# Shaping a helical minibinder against a Bacillota methyltransferase domain

The target is a methyltransferase domain-containing protein from Bacillota.

Target sequence: MINKMVFYLKVGYKLFKKEVVSKEDYRAEYDKVSDTYNHWLEEMGTHSDNIIYSKYIDPNKELKILDFACGTGYITKGLLDKSENYKITAVDQSGKMLEKLNAVNKDKVTIINSDGIEFLKKSNEKFDVIFFGWALSYFNHHDLFKLFNNALKPQGILAIITNVHGTLDKIEEIFLEVMREKEKEVIKPMDIRLNLPKGKKGLVKWCRQYDFKVLEVDEGEVFFRFKEPEELMEWLNITGALAGTKKIFNNYNEVEPLIVEKIKKEKYKNEAYEINHKFAYGVFRKE

The site centers on its largely hydrophobic N-terminal helix, along with nearby residues such as Glu172, Leu176 and Leu194. The binder is an 89-residue minibinder with three helices, and at the outset it has no reliable predicted position on the target.

Starting binder: VDKERLMELMEEALRLNEELNALPEGKEKLETLKKTIDVGRQVMAALVEYEKEEGGYENFVRIMLSKIRESIPENLAYVRREVAEQEAQ

Backbone model:
């Protein structure tokens, strides 16, 4: 009764105060999936090709390019395949993810293990192009887009691919319900929402606020289907989609069966357990 | 502006709930419950306004509104029953 209201008020209060699973907790769990991340790359990472091979990013020009929050370097490697004329700075906070990038041409790529926001604040470099893939949810976009604008040369290009609102459908609701049912096990909530834009229109709106004119934009949705709810749960674990969620609870082992039960109840559709990734991508010019 | 006011309302609702849990059954608990319902309605109005202005929390706000709205008829029925029982004494 009133306890349901109070629980959601507590969660809301902590979310608005930023008393949530920390950025460091996200990083630690993200690092753990670095060896299994190729499963995600094979299904989702290839959509980054839409920004890599944009006609607005000329392969015949010498371009200084930032691959911001580069992860294992899918975009960097794709850029090297696209052109011999690029000079790439690849920045990521995860040393383990950057290890997957170690074999690239050091003449063309500078690898930096750093907090991306600190890198942008300290760097005096101006880039022709900034690439940013799949990590928007980890940042305050107001702060980030200001820094991107400042780090770009006049007429520079910002190329983004990101998850959008509606990705991992029902997972936020499932975790909120599990937290309510296992309230005594909850240490702190996680912002599973992660501040994502509302589709391609939302992405355009966010970029326009920081003087980025749209050159191209599109969106997509990919579905994954499993015979058993445990397979969906495992897929979420190995792809890193649930990074940080173990830190919500004191005893995750007592909670996990309830999560699987909610998946069984909420994710069965057309004879399978189904989960989605919703995304948008765009190429934008600094005014 | 509205984030801070929203948080003030949420804090007040949480404080009232702690008072409710500490109070024995009776008139004072009933009056505190009535206040909590009123603040809950204010939180709902503030959440709608906040989401319209800021965005980014649409799914959470939708869930929150649903759960608050579900609780109001039950709390009103409880309040009415408690008042009737007190007046019968």
């Amino acid at each position: 009764m009133i306890n349901k209201m109070v629980f959601y008020l507590k969660v809301g209060y902590k979310l608005f105060k930023k008393e949530v699973v920390s950025k460091e907790d996200y990083r630690a769990e993200y690092d753990k999936v670095s060896d299994t991340y190729n499963h995600w790359l094979e299904e989702m990472g290839t959509h980054s090709d839409n920004i890599i091979y944009s006609k607005y990013i000329d392969p015949n020009k010498e371009l200084k390019i930032l691959d911001f929050a580069c992860g294992t370097g899918y975009i960097t490697k794709g850029l090297l395949d696209k052109s011999e004329n690029y000079k790439i700075t690849a920045v990521d906070q995860s040393g383990k993810m950057l290890e997957k990038l170690n074999a690239v041409n050091k003449d063309k790529v500078t690898i930096i293990n750093s907090d991306g926001i600190e890198f942008l604040k300290k760097s005096n470099e101006k880039f022709d192009v900034i690439f940013f893939g799949w990590a928007l949810s980890y940042f305050n976009h107001h702060d980030l887009f200001k820094l991107f604008n400042n780090a770009l040369k006049p007429q520079g290009i910002l190329a983004i691919i990101t998850n959008v609102h509606g990705t991992l459908d029902k997972i936020e609701e499932i975790f909120l319900e599990v937290m309510r049912e296992k309230e005594k096990e909850v240490i702190k909530p996680m912002d599973i929402r992660l501040n994502l834009p509302k589709g391609k229109k939302g992405l355009v709106k966010w970029c326009r606020q920081y003087d980025f004119k749209v050159l191209e934009v599109d969106e997509g949705e990919v579905f994954f289907r499993f015979k058993e709810p445990e397979e969906l749960m495992e897929w979420l674990n190995i792809t890193g989609a649930l990074a940080g969620t173990k830190k919500i609870f004191n005893n995750y082992n007592e909670v996990e069966p309830l999560i699987v039960e909610k998946i069984k109840k909420e994710k069965y559709k057309n004879e399978a357990y189904e989960i989605n990734h919703k995304f948008a991508y765009g190429v934008f010019r600094k005014e | 502006v509205d984030k801070e006011r929203l948080m003030e309302l949420m804090e007040e609702a949480l404080r009232l709930n702690e008072e409710l849990n500490a109070l024995p059954e009776g008139k004072e608990k009933l009056e505190t419950l009535k206040k909590t319902i009123d603040v809950g309605r204010q939180v709902m109005a503030a959440l709608v306004e906040y989401e319209k202005e800021e965005g980014g929390y649409e799914n959470f706000v939708r869930i929150m509104l649903s759960k608050i709205r579900e609780s109001i008829p039950e709390n009103l029925a409880y309040v009415r029953r408690e008042v009737a029982e007190q007046e019968a004494q």

Every structure and every verdict on binding here comes from computation, not experiment. Each mutant is built on the running best and compared with it.

## Serine in place of Phe60

Phe60 sits in the binder's third helix, with no contacts that can yet be assigned. With serine there, computed binding goes down. The mutant also lacks a dependable pose, so contacts cannot explain the drop, and the starting design remains the running best.

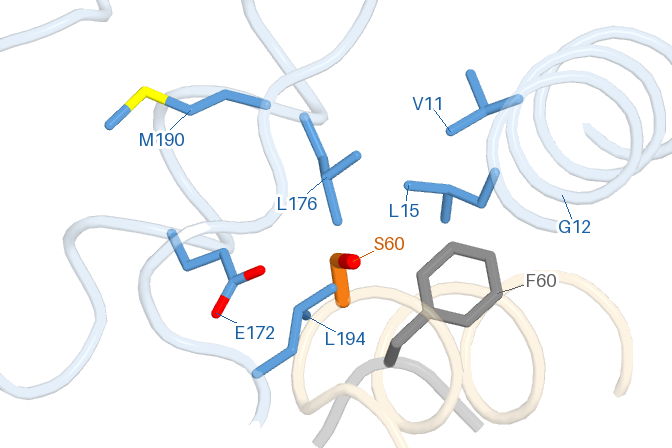
Serine replacing Phe60 near target Val11, Leu15, Leu176 and Leu194, with the old side chain gray, the new one orange and target residues blue. These views use one predicted model apiece and draw its polar contacts as dashes; the text counts only contacts that most of the models share.

## Alanine in place of Lys3

Lys3, early in the first helix, likewise has no assignable partner. The alanine mutant is predicted to bind better and becomes the running best. It gives a pose to work from, though Ala3 makes no consistent target contact. Removing a positive charge may help against a lysine-rich target helix, but that is conjecture.

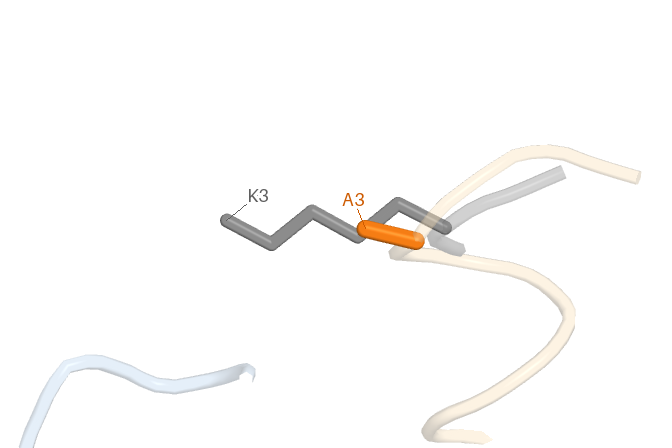
Alanine replacing Lys3, with the old binder overlaid on the new pose and no target residue near enough to draw.

## Methionine in place of Tyr50

Tyr50, in the second helix, rests against the target's Phe16. Methionine is computed to be unfavorable, and the pose becomes uncertain. A flexible chain, even a greasy one, probably cannot reproduce the packing of two aromatic rings.

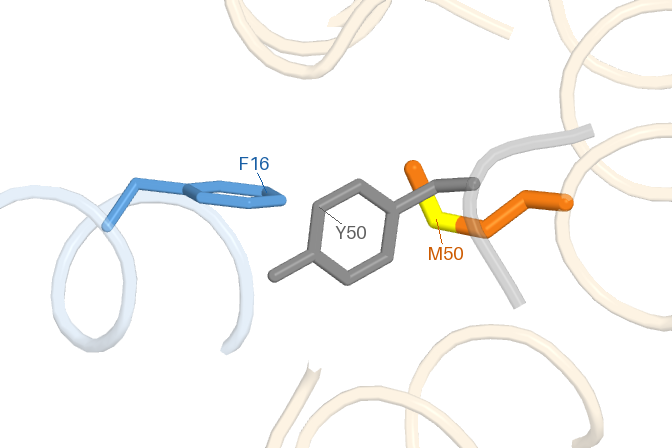
Methionine replacing Tyr50 beside target Phe16.

## Isoleucine in place of Leu20, valine in place of Lys67

Leu20, in the first helix, grazes target Ile2, while Lys67, in the third, lies against target Tyr8. Together the mutations are predicted to be neutral, and neither is kept. Ile20 has no lasting contact, whereas Val67 meets target Lys4, Met5 and Tyr8. Elsewhere, contacts with target Val6 and Leu9 appear as others fade, perhaps an even trade.

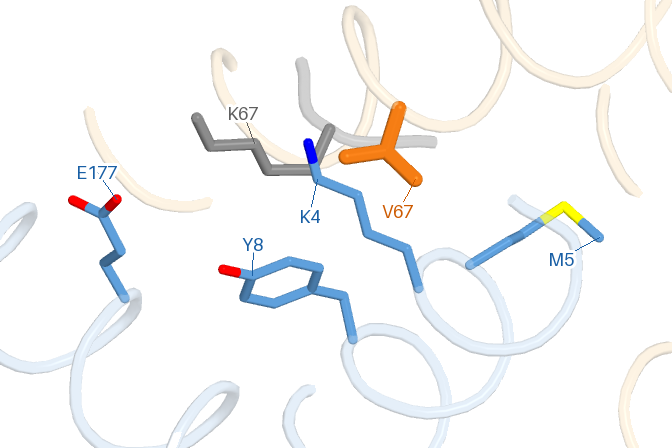
Valine replacing Lys67 among target Lys4, Met5, Tyr8 and Glu177.

## Methionine in place of Asn75

Asn75, further along the third helix, only brushes target Met1, Ile2 and Met5. With methionine, computed binding holds about level, so asparagine stays. Met75 packs against Ile2 and binder Ile63 reaches target Tyr8, but binder Leu33 and Met64 each lose a contact, possibly canceling the gains.

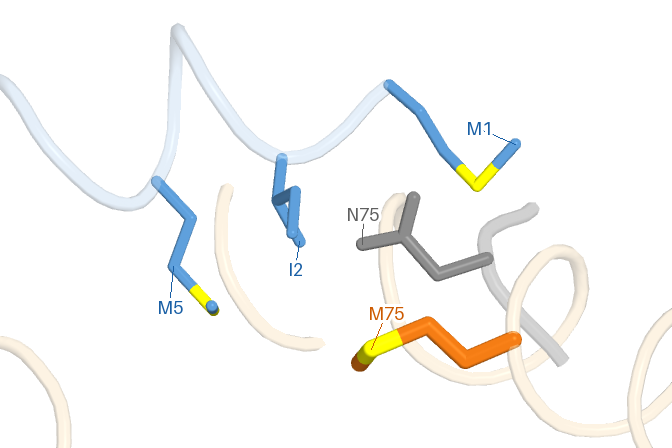
Methionine replacing Asn75 near target Met1, Ile2 and Met5.

## Phenylalanine in place of Met7, glutamate in place of Met64

From the first helix, Met7 touches target Tyr13, Phe16 and Lys17. From the third, Met64 covers target Tyr8, Leu9 and Gly12. This mutant is predicted to bind far worse and has no trustworthy pose. Burying a charge on that nonpolar patch is a plausible cause, though the ring at position 7 may also crowd its neighbors.

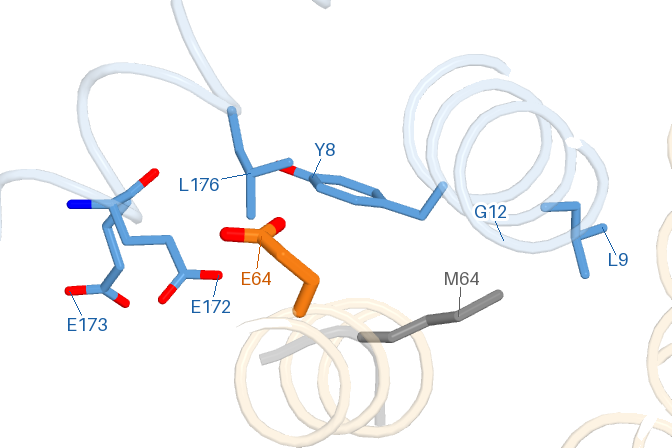
Glutamate replacing Met64, overlaid on the earlier pose near target Tyr8, Leu9 and Gly12.

## Tyrosine in place of Glu11, arginine in place of Ile68

Glu11, in the first helix, leans on target Tyr13, and Ile68, in the third, on target Met5. Computed binding goes down sharply, leaving no clear placement. Arginine seems a poor match for a hydrophobic neighbor, but the two mutations cannot be judged separately.

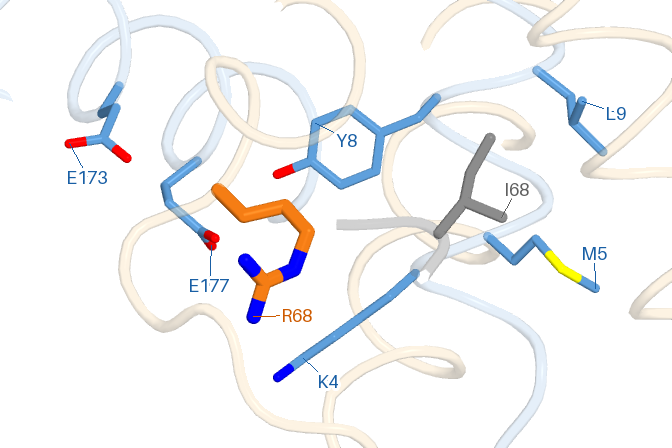
Arginine replacing Ile68, overlaid on the earlier pose near target Met5, Tyr8 and Leu9.

## Serine in place of Tyr50

This mutation returns to the binder ring that contacts target Phe16. The mutant is far inferior by the score, and its pose is unresolved. Serine keeps a hydroxyl but almost no nonpolar surface. Since methionine costs less, both hydrophobic bulk and aromatic shape probably count here.

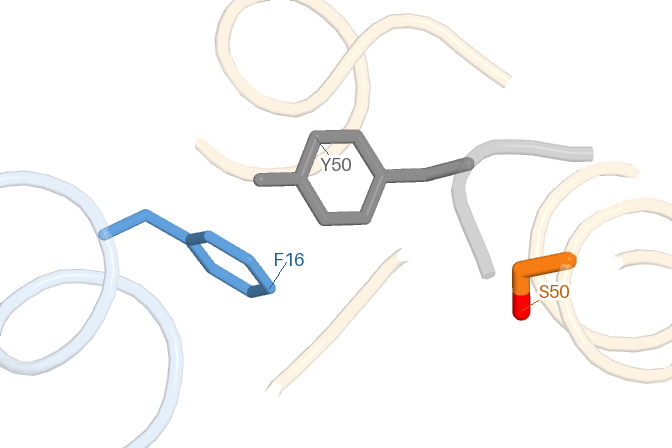
Serine replacing Tyr50, overlaid on the earlier pose beside target Phe16.

## Glutamate in place of Lys67

Here the binder lysine lying against target Tyr8 has its charge reversed. The change is predicted to be neutral and is not carried forward. Glu67 still touches Tyr8 and forms a salt bridge with target Lys4, while the bridge from binder Glu58 to target Lys198 disappears. Lysine, valine and glutamate all reach Tyr8, suggesting that this position tolerates varied chemistry.

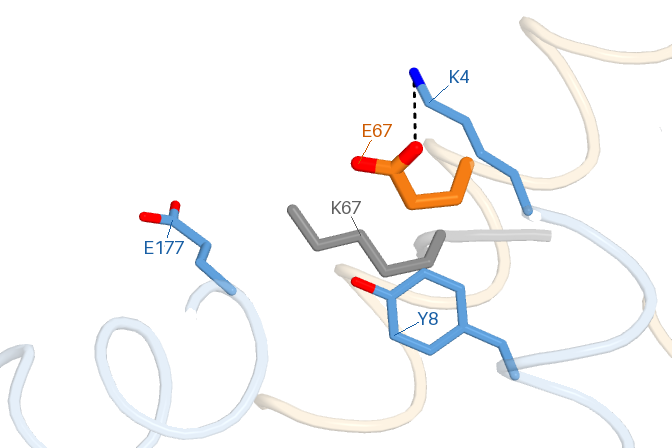
Glutamate replacing Lys67 near target Lys4, Tyr8 and Glu177.

## Alanine in place of Asn59

Asn59, early in the third helix, hydrogen-bonds to target Glu172. Alanine is predicted to be deleterious, and the model no longer places the binder with confidence. A methyl group cannot make that bond, which may help anchor this pose.

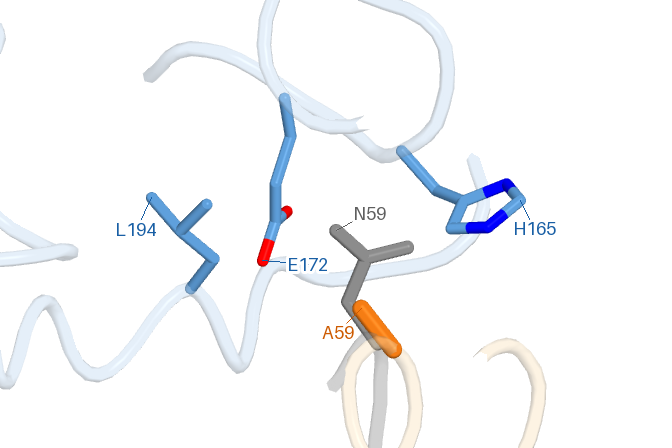
Alanine replacing Asn59, overlaid on the earlier pose near target His165, Glu172 and Leu194.

## Leucine in place of Glu11, serine in place of Met64

Binder Glu11 contacts target Tyr13, and binder Met64 spans target Tyr8, Leu9 and Gly12. The pair is computed to be strongly unfavorable, with no settled pose. Serine would leave the patch under Met64 poorly covered. However, both positions have now changed twice without ever changing alone, so either could be responsible.

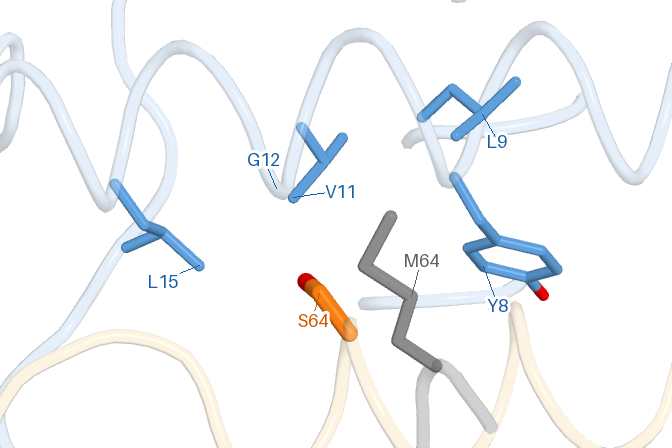
Serine replacing Met64 near target Tyr8, Leu9, Val11, Gly12 and Leu15.

## Tyrosine in place of Leu14, glutamate in place of Asn75

Leu14, in the first helix, nestles against target Leu9, Lys10 and Tyr13, while Asn75 skims the target's N-terminus. The mutant is predicted to bind worse, and its placement is doubtful. Tyrosine may be too bulky, or glutamate too polar for its nonpolar surroundings.

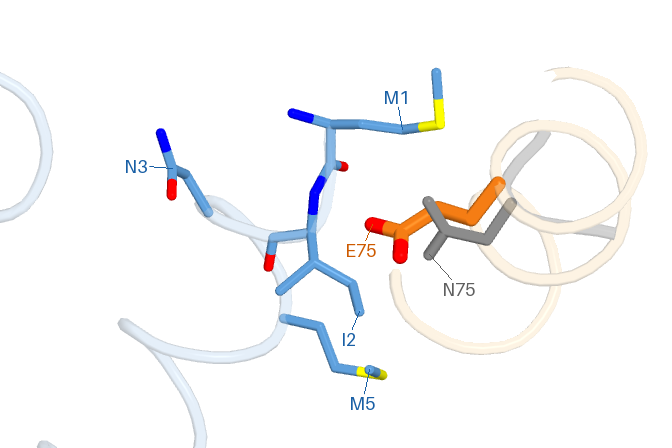
Glutamate replacing Asn75, overlaid on the earlier pose near target Met1, Ile2, Asn3 and Met5.

## Valine in place of Asn75

Asn75, with its faint contacts to target Met1, Ile2 and Met5, now changes alone. Computed binding goes up, and Val75 joins Ala3 in the running best. Valine packs against Ile2. Binder Ala3 also reaches target Phe16 and binder Glu54 forms a salt bridge with target Lys205, although a few other contacts lapse. Methionine touches Ile2 too without a predicted gain, so compactness may matter alongside hydrophobicity.

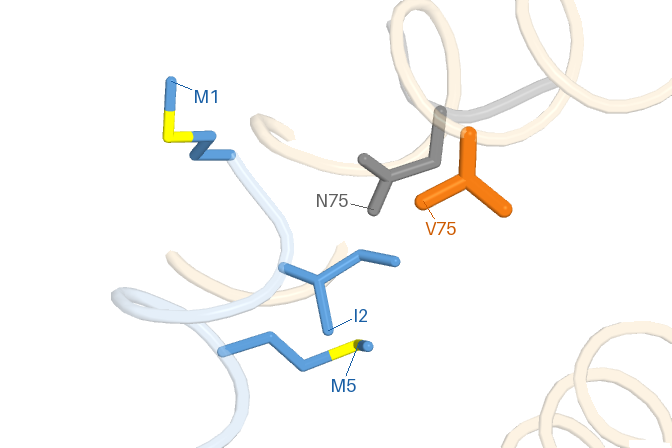
Valine replacing Asn75 near target Met1, Ile2 and Met5.

## Arginine in place of Met7

Binder Met7 lies across target Tyr13, Phe16 and Lys17. The arginine mutant is inferior by the score and is set aside. Arg7 keeps the latter two contacts but misses Tyr13, and binder Ala3, Glu54 and Phe60 each lose a partner. A positive charge beside Lys17 may unsettle the packing.

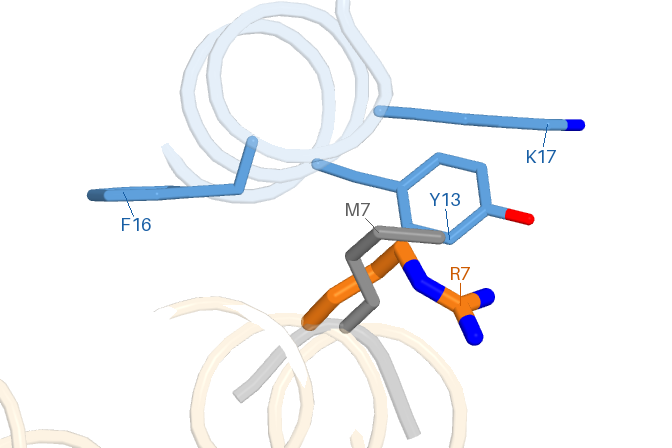
Arginine replacing Met7 near target Tyr13, Phe16 and Lys17.

## Phenylalanine in place of both Ala13 and Glu51

Ala13, in the first helix, hardly reaches target Leu9, and Glu51, in the second, has no regular target partner. The double mutant is predicted to bind far better, and both mutations are kept. Phe13 packs against target Met5, Val6 and Leu9, and Phe51 against target Gly12 and Leu15. The pose shifts, bringing binder Leu6 onto target Tyr13 while binder Met7 leaves Phe16 and Lys17. The rings probably cover underused hydrophobic surface, though their separate contributions are unknown.

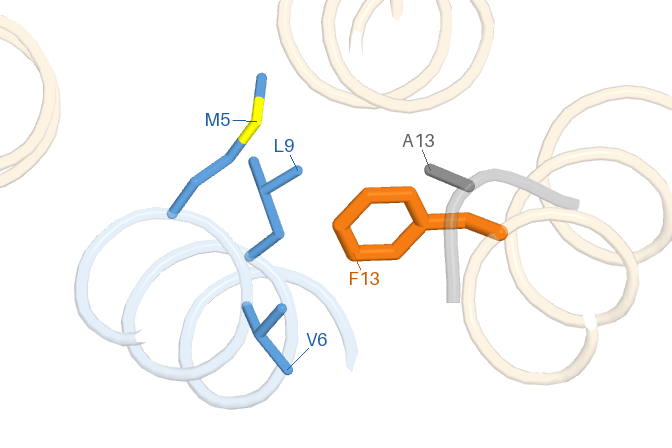
Phenylalanine replacing Ala13 against target Met5, Val6 and Leu9.

## What this target wants from a binder

The best design overall carries Ala3, Phe13, Phe51 and Val75. It has a confidently modelled interface and is predicted to bind far better than the start.

Final binder: VDAERLMELMEEFLRLNEELNALPEGKEKLETLKKTIDVGRQVMAALVEYFKEEGGYENFVRIMLSKIRESIPEVLAYVRREVAEQEAQ

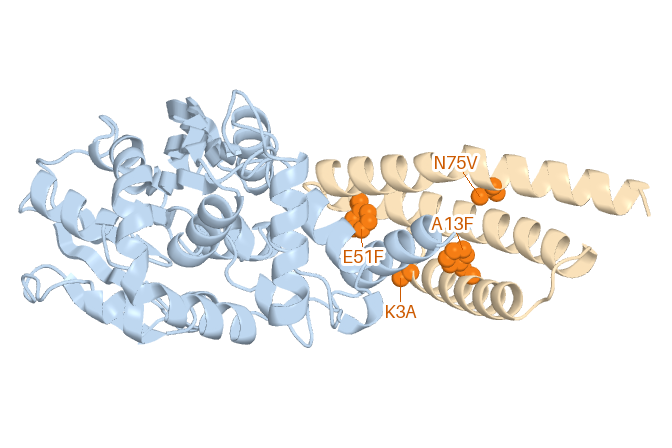
The final complex, with the target pale blue, the binder pale orange and side chains that differ from the start as orange spheres.

The predictions favor broad hydrophobic coverage of the target's N-terminal helix. That means an aromatic ring at binder position 50 against target Phe16, and phenylalanines at 13 and 51, supported only as a pair. Binder Phe60 wedges between that helix and target Leu176 and Leu194, while Met7, Met64 and Ile68 add nonpolar packing. Small nonpolar residues suit positions 3 and 75, with Val75 finally resting on target Met1.

Polar contacts border this core, including salt bridges from binder Lys67 and Glu70 to target Glu173 and Lys4, respectively. Position 67 appears tolerant in the earlier pose, where asparagine is preferred to alanine at 59.

The predictions argue against serine at binder positions 50 or 60, methionine at 50 and arginine at 7. Polar or charged residues at 64 and 68 also look risky, though that evidence comes only from double mutants.